Side-chain requirements for a minibinder against an integron gene cassette protein

The site considered here, on an integron gene cassette protein from Gammaproteobacteria, sets aromatic and small aliphatic side chains among charged ones, across several helical stretches and a loop. The chemical problem is to cover the nonpolar surface while leaving nearby charges either solvated or paired. The starting design is a 91-residue minibinder that meets the site with its second and fourth helices.

Target sequence: MTQDHLLPSDDELYRRVYEIAHYLWDPIGISEHPEAHDEYSGYLVALFGRAKTGDVGAIVEYMKWAETEHMGLSFNRENAERAAKALVAWKHFIDEHA

Starting binder: QKKLLKHLSKKELKLLNQLNVFADAAIDLLASIGKRYENSEEAEKLIKEVAKLHEKILAKGEVTKQDVYNFGKKADSIVQKFIEKNRKKQQ

Predicted complex (target, then binder):
């Protein structure tokens, strides 16, 4: 139950998911509004799970759904791909040094 | 830079890509955090530090697994310290 979240490699990846979502992906643009702190908390678990698969495409498709169906935005594919590639790069880095 | 790419195997190209993605991510994060907390002057200094570390590795003519690890740890530490410093100011 809580054990899956406590693994050192999972904690490190989850922290990167938070940072990338809030500061790099940031499709709403809250990084320009310092009072908004946890806007993307509802997406982090899904991004984390997909990042663990190492599948950039799966992350990008989730981001597309989140941006269009949930947030009501136009899809920014270039930005989503940048963020997804960063997530997978971090996942590989963590795996290789765990 | 272009010359580095001509000498690399598939594994070395993967490491180079990982290094470049780390550098780009760290730089973008520092810029975004600096803008969010109105501390762009310090963000620029940290961006230059990350860029210098990145360029030093590239100048070697090869990218090793240890290079990616060391860079990733250092870049992450720089970003984390910058976040913590700015969040404490906003408290």
């Amino acid at each position: 139950m809580t054990q899956d979240h406590l693994l050192p490699s999972d904690d490190e990846l989850y922290r990167r998911v938070y940072e990338i979502a809030h500061y790099l992906w940031d499709p709403i643009g809250i990084s320009e509004h310092p009072e908004a702190h946890d806007e993307y908390s509802g997406y982090l678990v899904a991004l984390f799970g997909r990042a663990k698969t190492g599948d950039v495409g799966a992350i990008v498709e989730y981001m597309k759904w989140a941006e269009t169906e949930h947030m009501g935005l136009s899809f920014n594919r270039e930005n989503a791909e940048r963020a997804a590639k960063a997530l997978v790069a971090w996942k590989h880095f963590i795996d290789e040094h765990a | 830079q272009k010359k580095l790419l001509k000498h690399l195997s598939k594994k070395e190209l993967k490491l180079l890509n990982q290094l470049n993605v780390f550098a780009d991510a760290a730089i973008d994060l520092l810029a975004s955090i600096g803008k969010r907390y109105e501390n762009s002057e310090e963000a620029e200094k940290l961006i230059k530090e990350v860029a210098k570390l990145h360029e030093k590795i590239l100048a070697k003519g090869e990218v090793t697994k240890q290079d990616v690890y060391n860079f990733g740890k250092k870049a992450d530490s720089i970003v984390q310290k910058f976040i913590e410093k700015n969040r404490k100011k906003q408290q």

All structures and effects on binding described here are predicted by computation, and none was measured in an experiment.

1. Ser32Asp + Tyr69Asp is predicted to bind worse than the starting design, which remains the running best. Originally, binder Ser32 grazes target Tyr23 and binder Tyr69 rests against target His97. The mutant cannot be placed reliably on the target, so its contacts offer no explanation, and neither aspartate can be blamed individually.

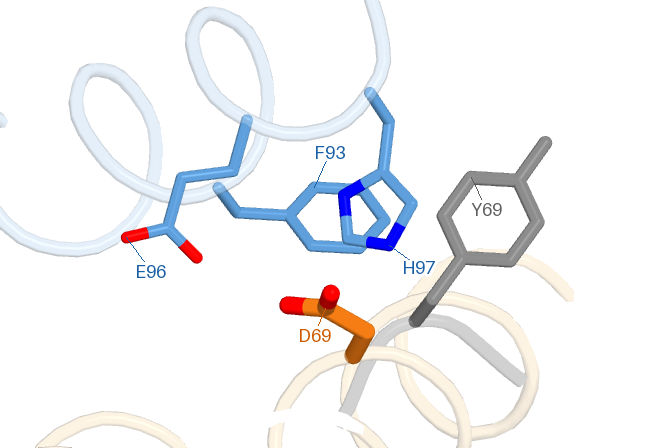
Tyr69Asp is shown with target Phe93, Glu96 and His97, with the old side chain in gray, the new one in orange and target residues in blue. Here and below, any dashes link polar atoms that lie close in one sampled model; the text goes by what most predictions agree on, which may be fewer bonds.

2. Phe22Leu is predicted to strengthen binding and is carried forward. From the second helix, both side chains lie against target Ala89, Trp90 and Phe93. Elsewhere, binder Asp76 gains packing against target Arg16, and binder Gln90 against target Pro34. The smaller leucine may fit this nonpolar patch more comfortably than a rigid ring, letting the rest of the binder settle.

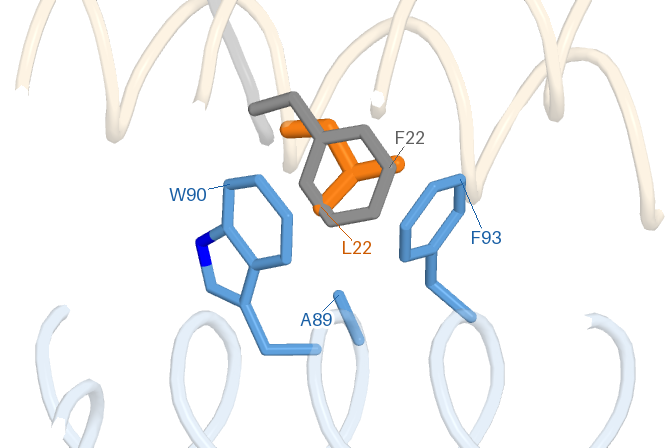
Phe22Leu is shown with target Ala89, Trp90 and Phe93.

3. Gln18Ile is predicted to bind worse than the running best. The glutamine, on the second helix, only brushes target His92 and Glu96, whereas isoleucine sits against His92 and Phe93. However, binder Ser32 loses a hydrogen bond to the backbone of target Tyr23, and binder Arg36 loses contact with target Pro34. The local gain may come at the expense of fit elsewhere.

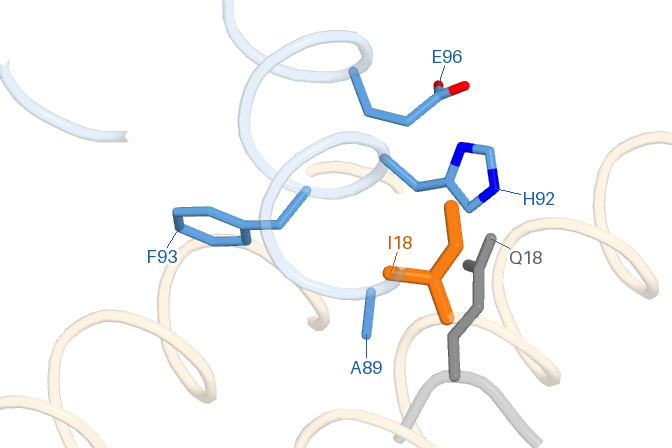
Gln18Ile is shown with target Ala89, His92, Phe93 and Glu96.

4. With Gly72Val, the design is predicted to bind far better, and it becomes the running best. Glycine, on the fourth helix, scarcely reaches target Trp90 and Phe93, while valine presses against both and probably fills a gap beside the rings. Among other shifts, binder Gln18 and Asp28 gain packing with target Phe93 and Arg82, respectively, and binder Lys65 gains a hydrogen bond to the backbone of target Glu96. Binder Asp76 sheds a close approach to the like charge of target Glu12, though it also loses packing with Arg16.

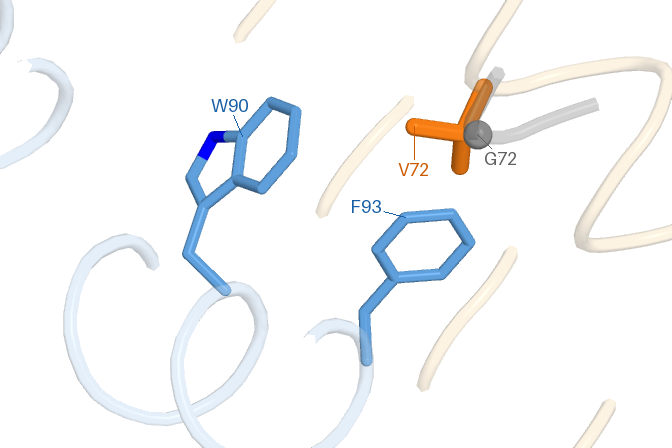
Gly72Val is shown with target Trp90 and Phe93.

5. Leu29Ser leaves predicted binding about the same and is not kept. Leucine on the second helix lies against target Tyr23 and Leu24, which the short, polar serine hardly reaches. This nonpolar contact appears dispensable in the running best.

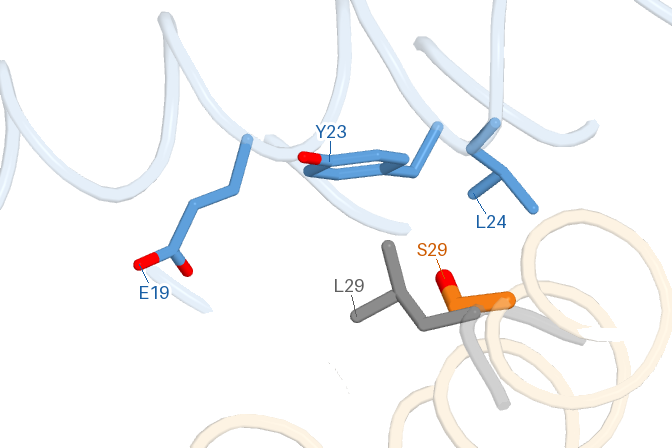
Leu29Ser is shown with target Glu19, Tyr23 and Leu24.

6. Lys65Phe is predicted to weaken binding. Phenylalanine preserves the lysine's packing with target Glu96 and His97, but its ring cannot donate the hydrogen bond to the Glu96 backbone. Binder Leu22 also loses contact with target Phe93. A bulky hydrophobic ring may suit this polar neighbourhood poorly, although the contacts do not single out a cause.

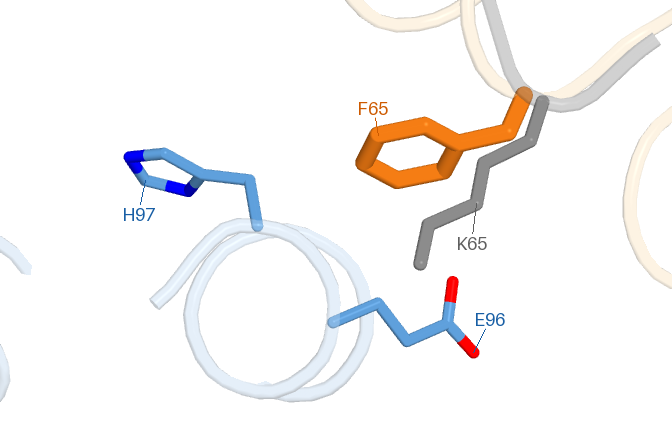
Lys65Phe is shown with target Glu96 and His97.

7. Val68Met is predicted to bind about as well as the running best, which keeps its valine. Either side chain meets target Phe93 from the fourth helix, but with methionine present, binder Gln18 and Leu22 lose touch with that ring. The longer chain may simply redistribute the packing around it.

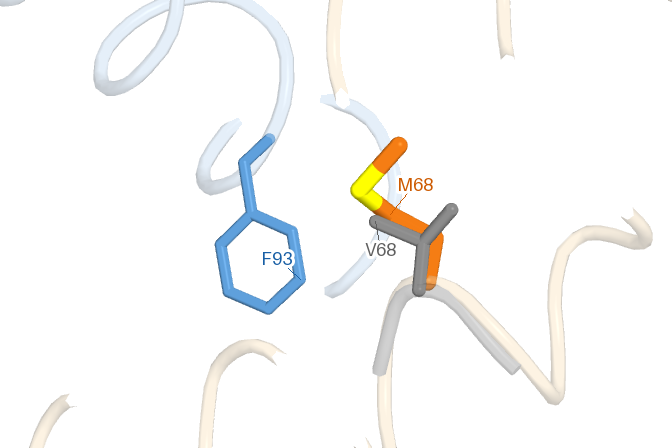
Val68Met is shown with target Phe93.

8. Together, Val21Ser + Val68Lys are predicted to weaken binding. Binder Val21 lies against target Lys85 and Ala89, whereas serine only skims Ala89. At binder position 68, lysine exchanges packing with target Phe93 for a salt bridge to Glu96. Binder Lys65 meanwhile loses its hold on that glutamate, and binder Gln18 leaves target Phe93. The new charge pair seems not to repay these losses, though the two mutations cannot be judged separately.

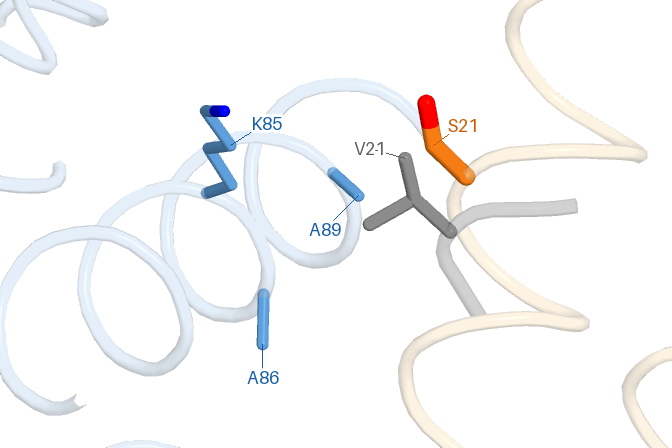
Val21Ser is shown with target Lys85, Ala86 and Ala89.

9. Lys65His makes no appreciable difference to predicted binding, and lysine is retained. Histidine makes only glancing contact with target Glu96 and His97, giving up both the packing and the backbone hydrogen bond. Loss of that bond alone is therefore unlikely to explain the phenylalanine result.

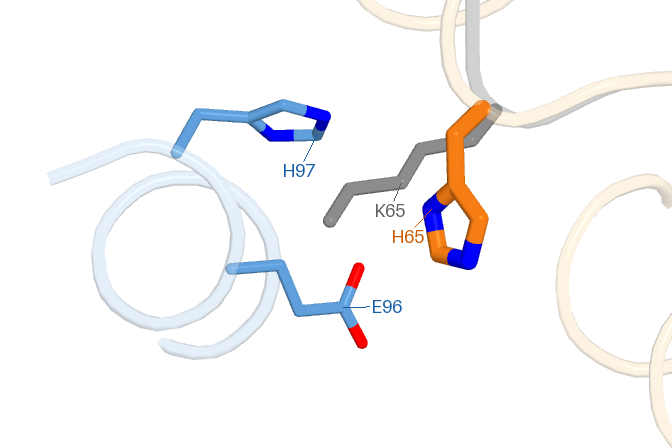
Lys65His is shown with target Glu96 and His97.

10. The mutant Ile33Val + Val72Ile is predicted to bind worse. Binder residue 33 still meets target Tyr23, and binder residue 72 still meets target Trp90 and Phe93, so the contacts do not explain the decline. Removing a carbon might loosen the first fit, or adding one might crowd the second.

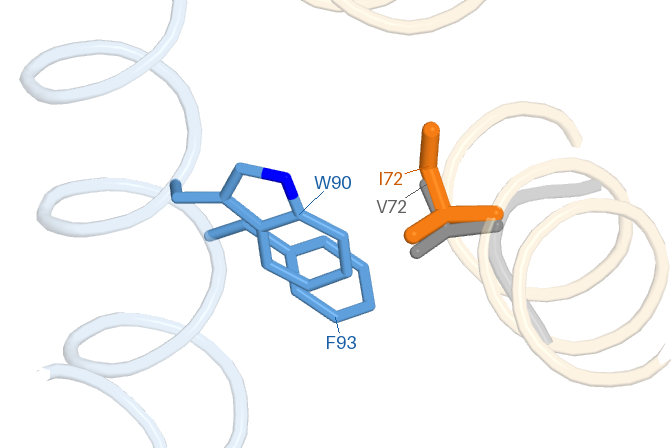
Val72Ile is shown with target Trp90 and Phe93.

11. Arg36Val + Tyr69His is predicted to weaken binding greatly. Binder residue 36 shifts from target Tyr23 to the loop residues Ile30 and Ser31, while binder residue 69 keeps target His97 but loses Phe93. Binder Tyr37 gains a hydrogen bond to target Tyr23, and binder Lys65 loses packing with target Glu96. The shorter side chains may leave the target's aromatic rings less well covered, but the share of each is unknown.

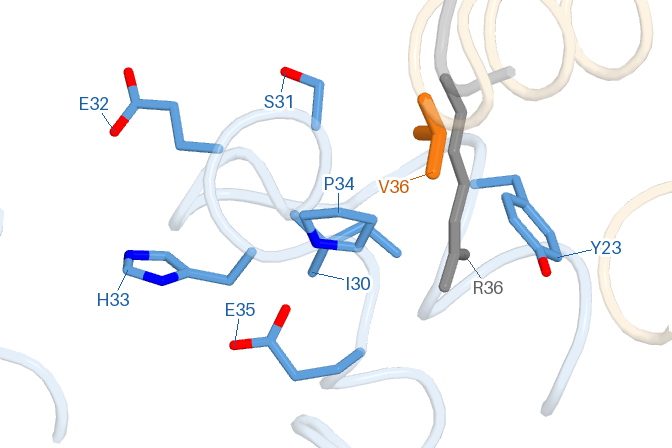
Arg36Val is shown with target Tyr23 and Ile30 through Glu35.

12. Leu22Ile is predicted to bind far worse than the running best. Both isomers contact target Ala89, Trp90 and Phe93, yet packing is lost between binder Val21 and target Lys85, and between binder Lys65 and target Glu96. Isoleucine branches next to the backbone, which may alter how the helix seats. Since leucine also outperforms phenylalanine, shape seems to matter here beyond hydrophobicity alone.

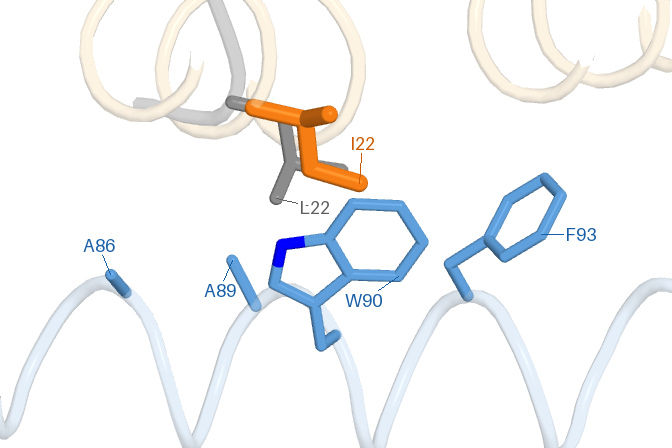
Leu22Ile is shown with target Ala86, Ala89, Trp90 and Phe93.

13. Gln18Met + Leu29Ile is predicted to strengthen binding, and both mutations enter the running best. Binder Gln18 contacts target Phe93, while methionine covers His92 as well. Binder residue 29 keeps its partners, target Tyr23 and Leu24. A flexible nonpolar chain may adapt to the His92 and Phe93 rings better than the isoleucine tried at position 18, but neither mutation is tested alone, so the gain belongs to the pair.

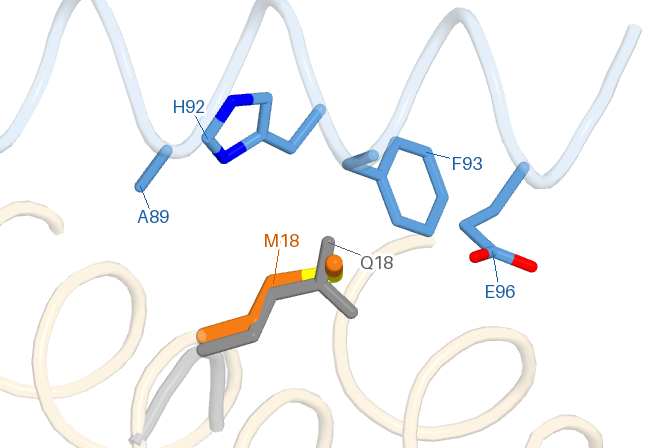
Gln18Met is shown with target Ala89, His92, Phe93 and Glu96.

14. With Tyr69Arg + Val72Pro, the design is predicted to bind worse. Arginine retains target His97 but gives up Phe93, while proline keeps the valine's contacts with target Trp90 and Phe93. Binder Val68, Lys73 and Asp76 gain contacts as Leu22 and Lys65 lose some. Proline lacks a backbone amide hydrogen and may distort the fourth helix, although removing the tyrosine ring could also contribute.

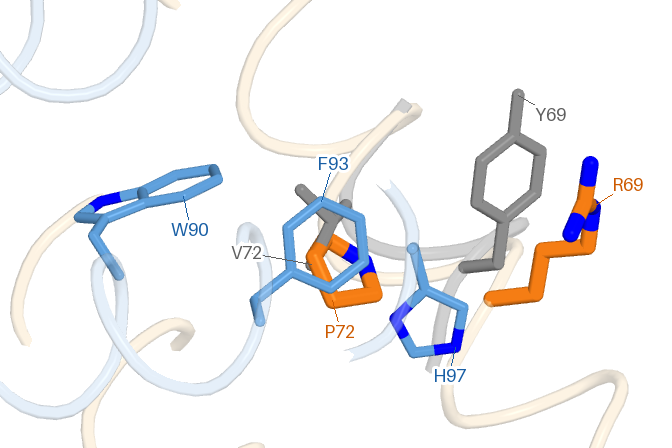
Tyr69Arg + Val72Pro is shown with target Trp90, Phe93 and His97.

15. Lys65Ser leaves predicted binding essentially unchanged and is not adopted. Lysine's packing and backbone hydrogen bond with target Glu96 give way to faint contact with Glu96 and His97. As with histidine, the result suggests that these interactions add little, perhaps because water competes for them.

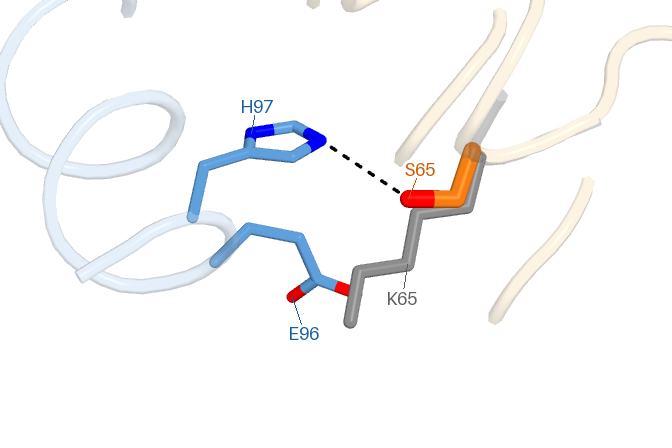
Lys65Ser is shown with target Glu96 and His97.

16. Met18Trp is predicted to weaken binding, so methionine stays. Tryptophan keeps contact with target His92 but trades Phe93 for Glu96. The large, rigid indole may be unable to occupy the methionine's place and so ends up against a less suitable, charged neighbour.

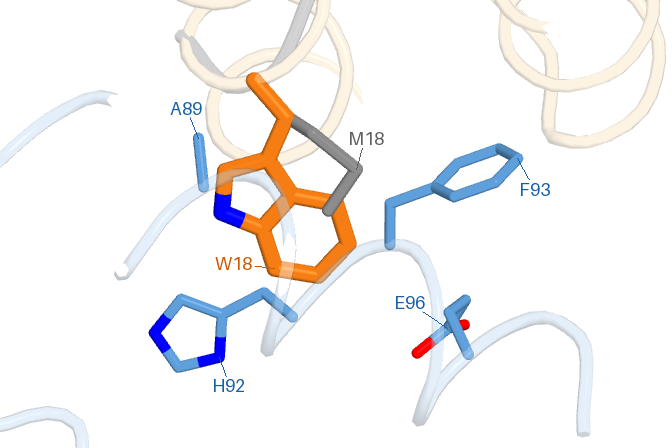
Met18Trp is shown with target Ala89, His92, Phe93 and Glu96.

The best design overall is mutant 13, which carries Gln18Met + Phe22Leu + Leu29Ile + Gly72Val. It is predicted to bind far better than the starting design, and its interface is modelled with confidence.

Final binder: QKKLLKHLSKKELKLLNMLNVLADAAIDILASIGKRYENSEEAEKLIKEVAKLHEKILAKGEVTKQDVYNFVKKADSIVQKFIEKNRKKQQ

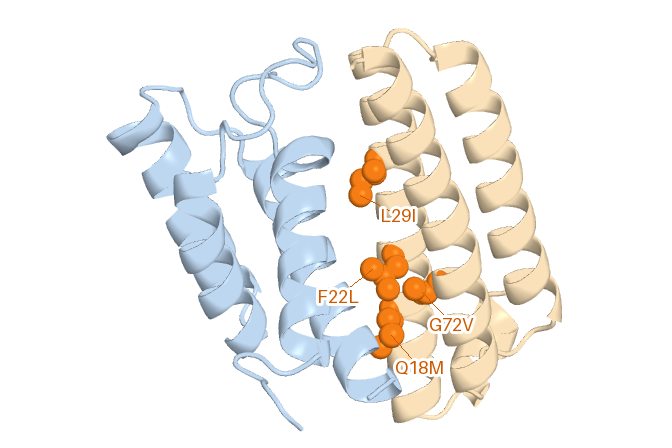
The final complex is shown with the target in pale blue, the binder in pale orange and the side chains that differ from the start as orange spheres.

The predictions favor a closely fitted nonpolar cover over target Ala89, Trp90, His92 and Phe93. The clearest preferences in the binder are valine at 72 and leucine at 22, followed by methionine at 18 in combination with isoleucine at 29. Binder Val21, Val68 and Tyr69 complete this cover, while Ile33 and Arg36 lie over target Tyr23. Position 68 tolerates methionine, and the case for keeping the other four rests on double mutants. In the final model, binder Asp28, Lys35 and Asp76 form salt bridges with target Arg82, Glu32 and Arg16, respectively, though none is tested by mutation. Binder position 29 accepts serine, and position 65 accepts the polar residues lysine, histidine and serine.

The predictions disfavor isoleucine or phenylalanine at binder position 22, isoleucine or tryptophan at 18, phenylalanine at 65 and glycine at 72. Isoleucine or proline at 72 and charged residues at 32, 68 or 69 also warrant caution, although each appears only alongside another mutation. Around this target's aromatic rings, the modelled preference is for side chains of matching size and branching, and added bulk or hydrophobicity is no reliable guide.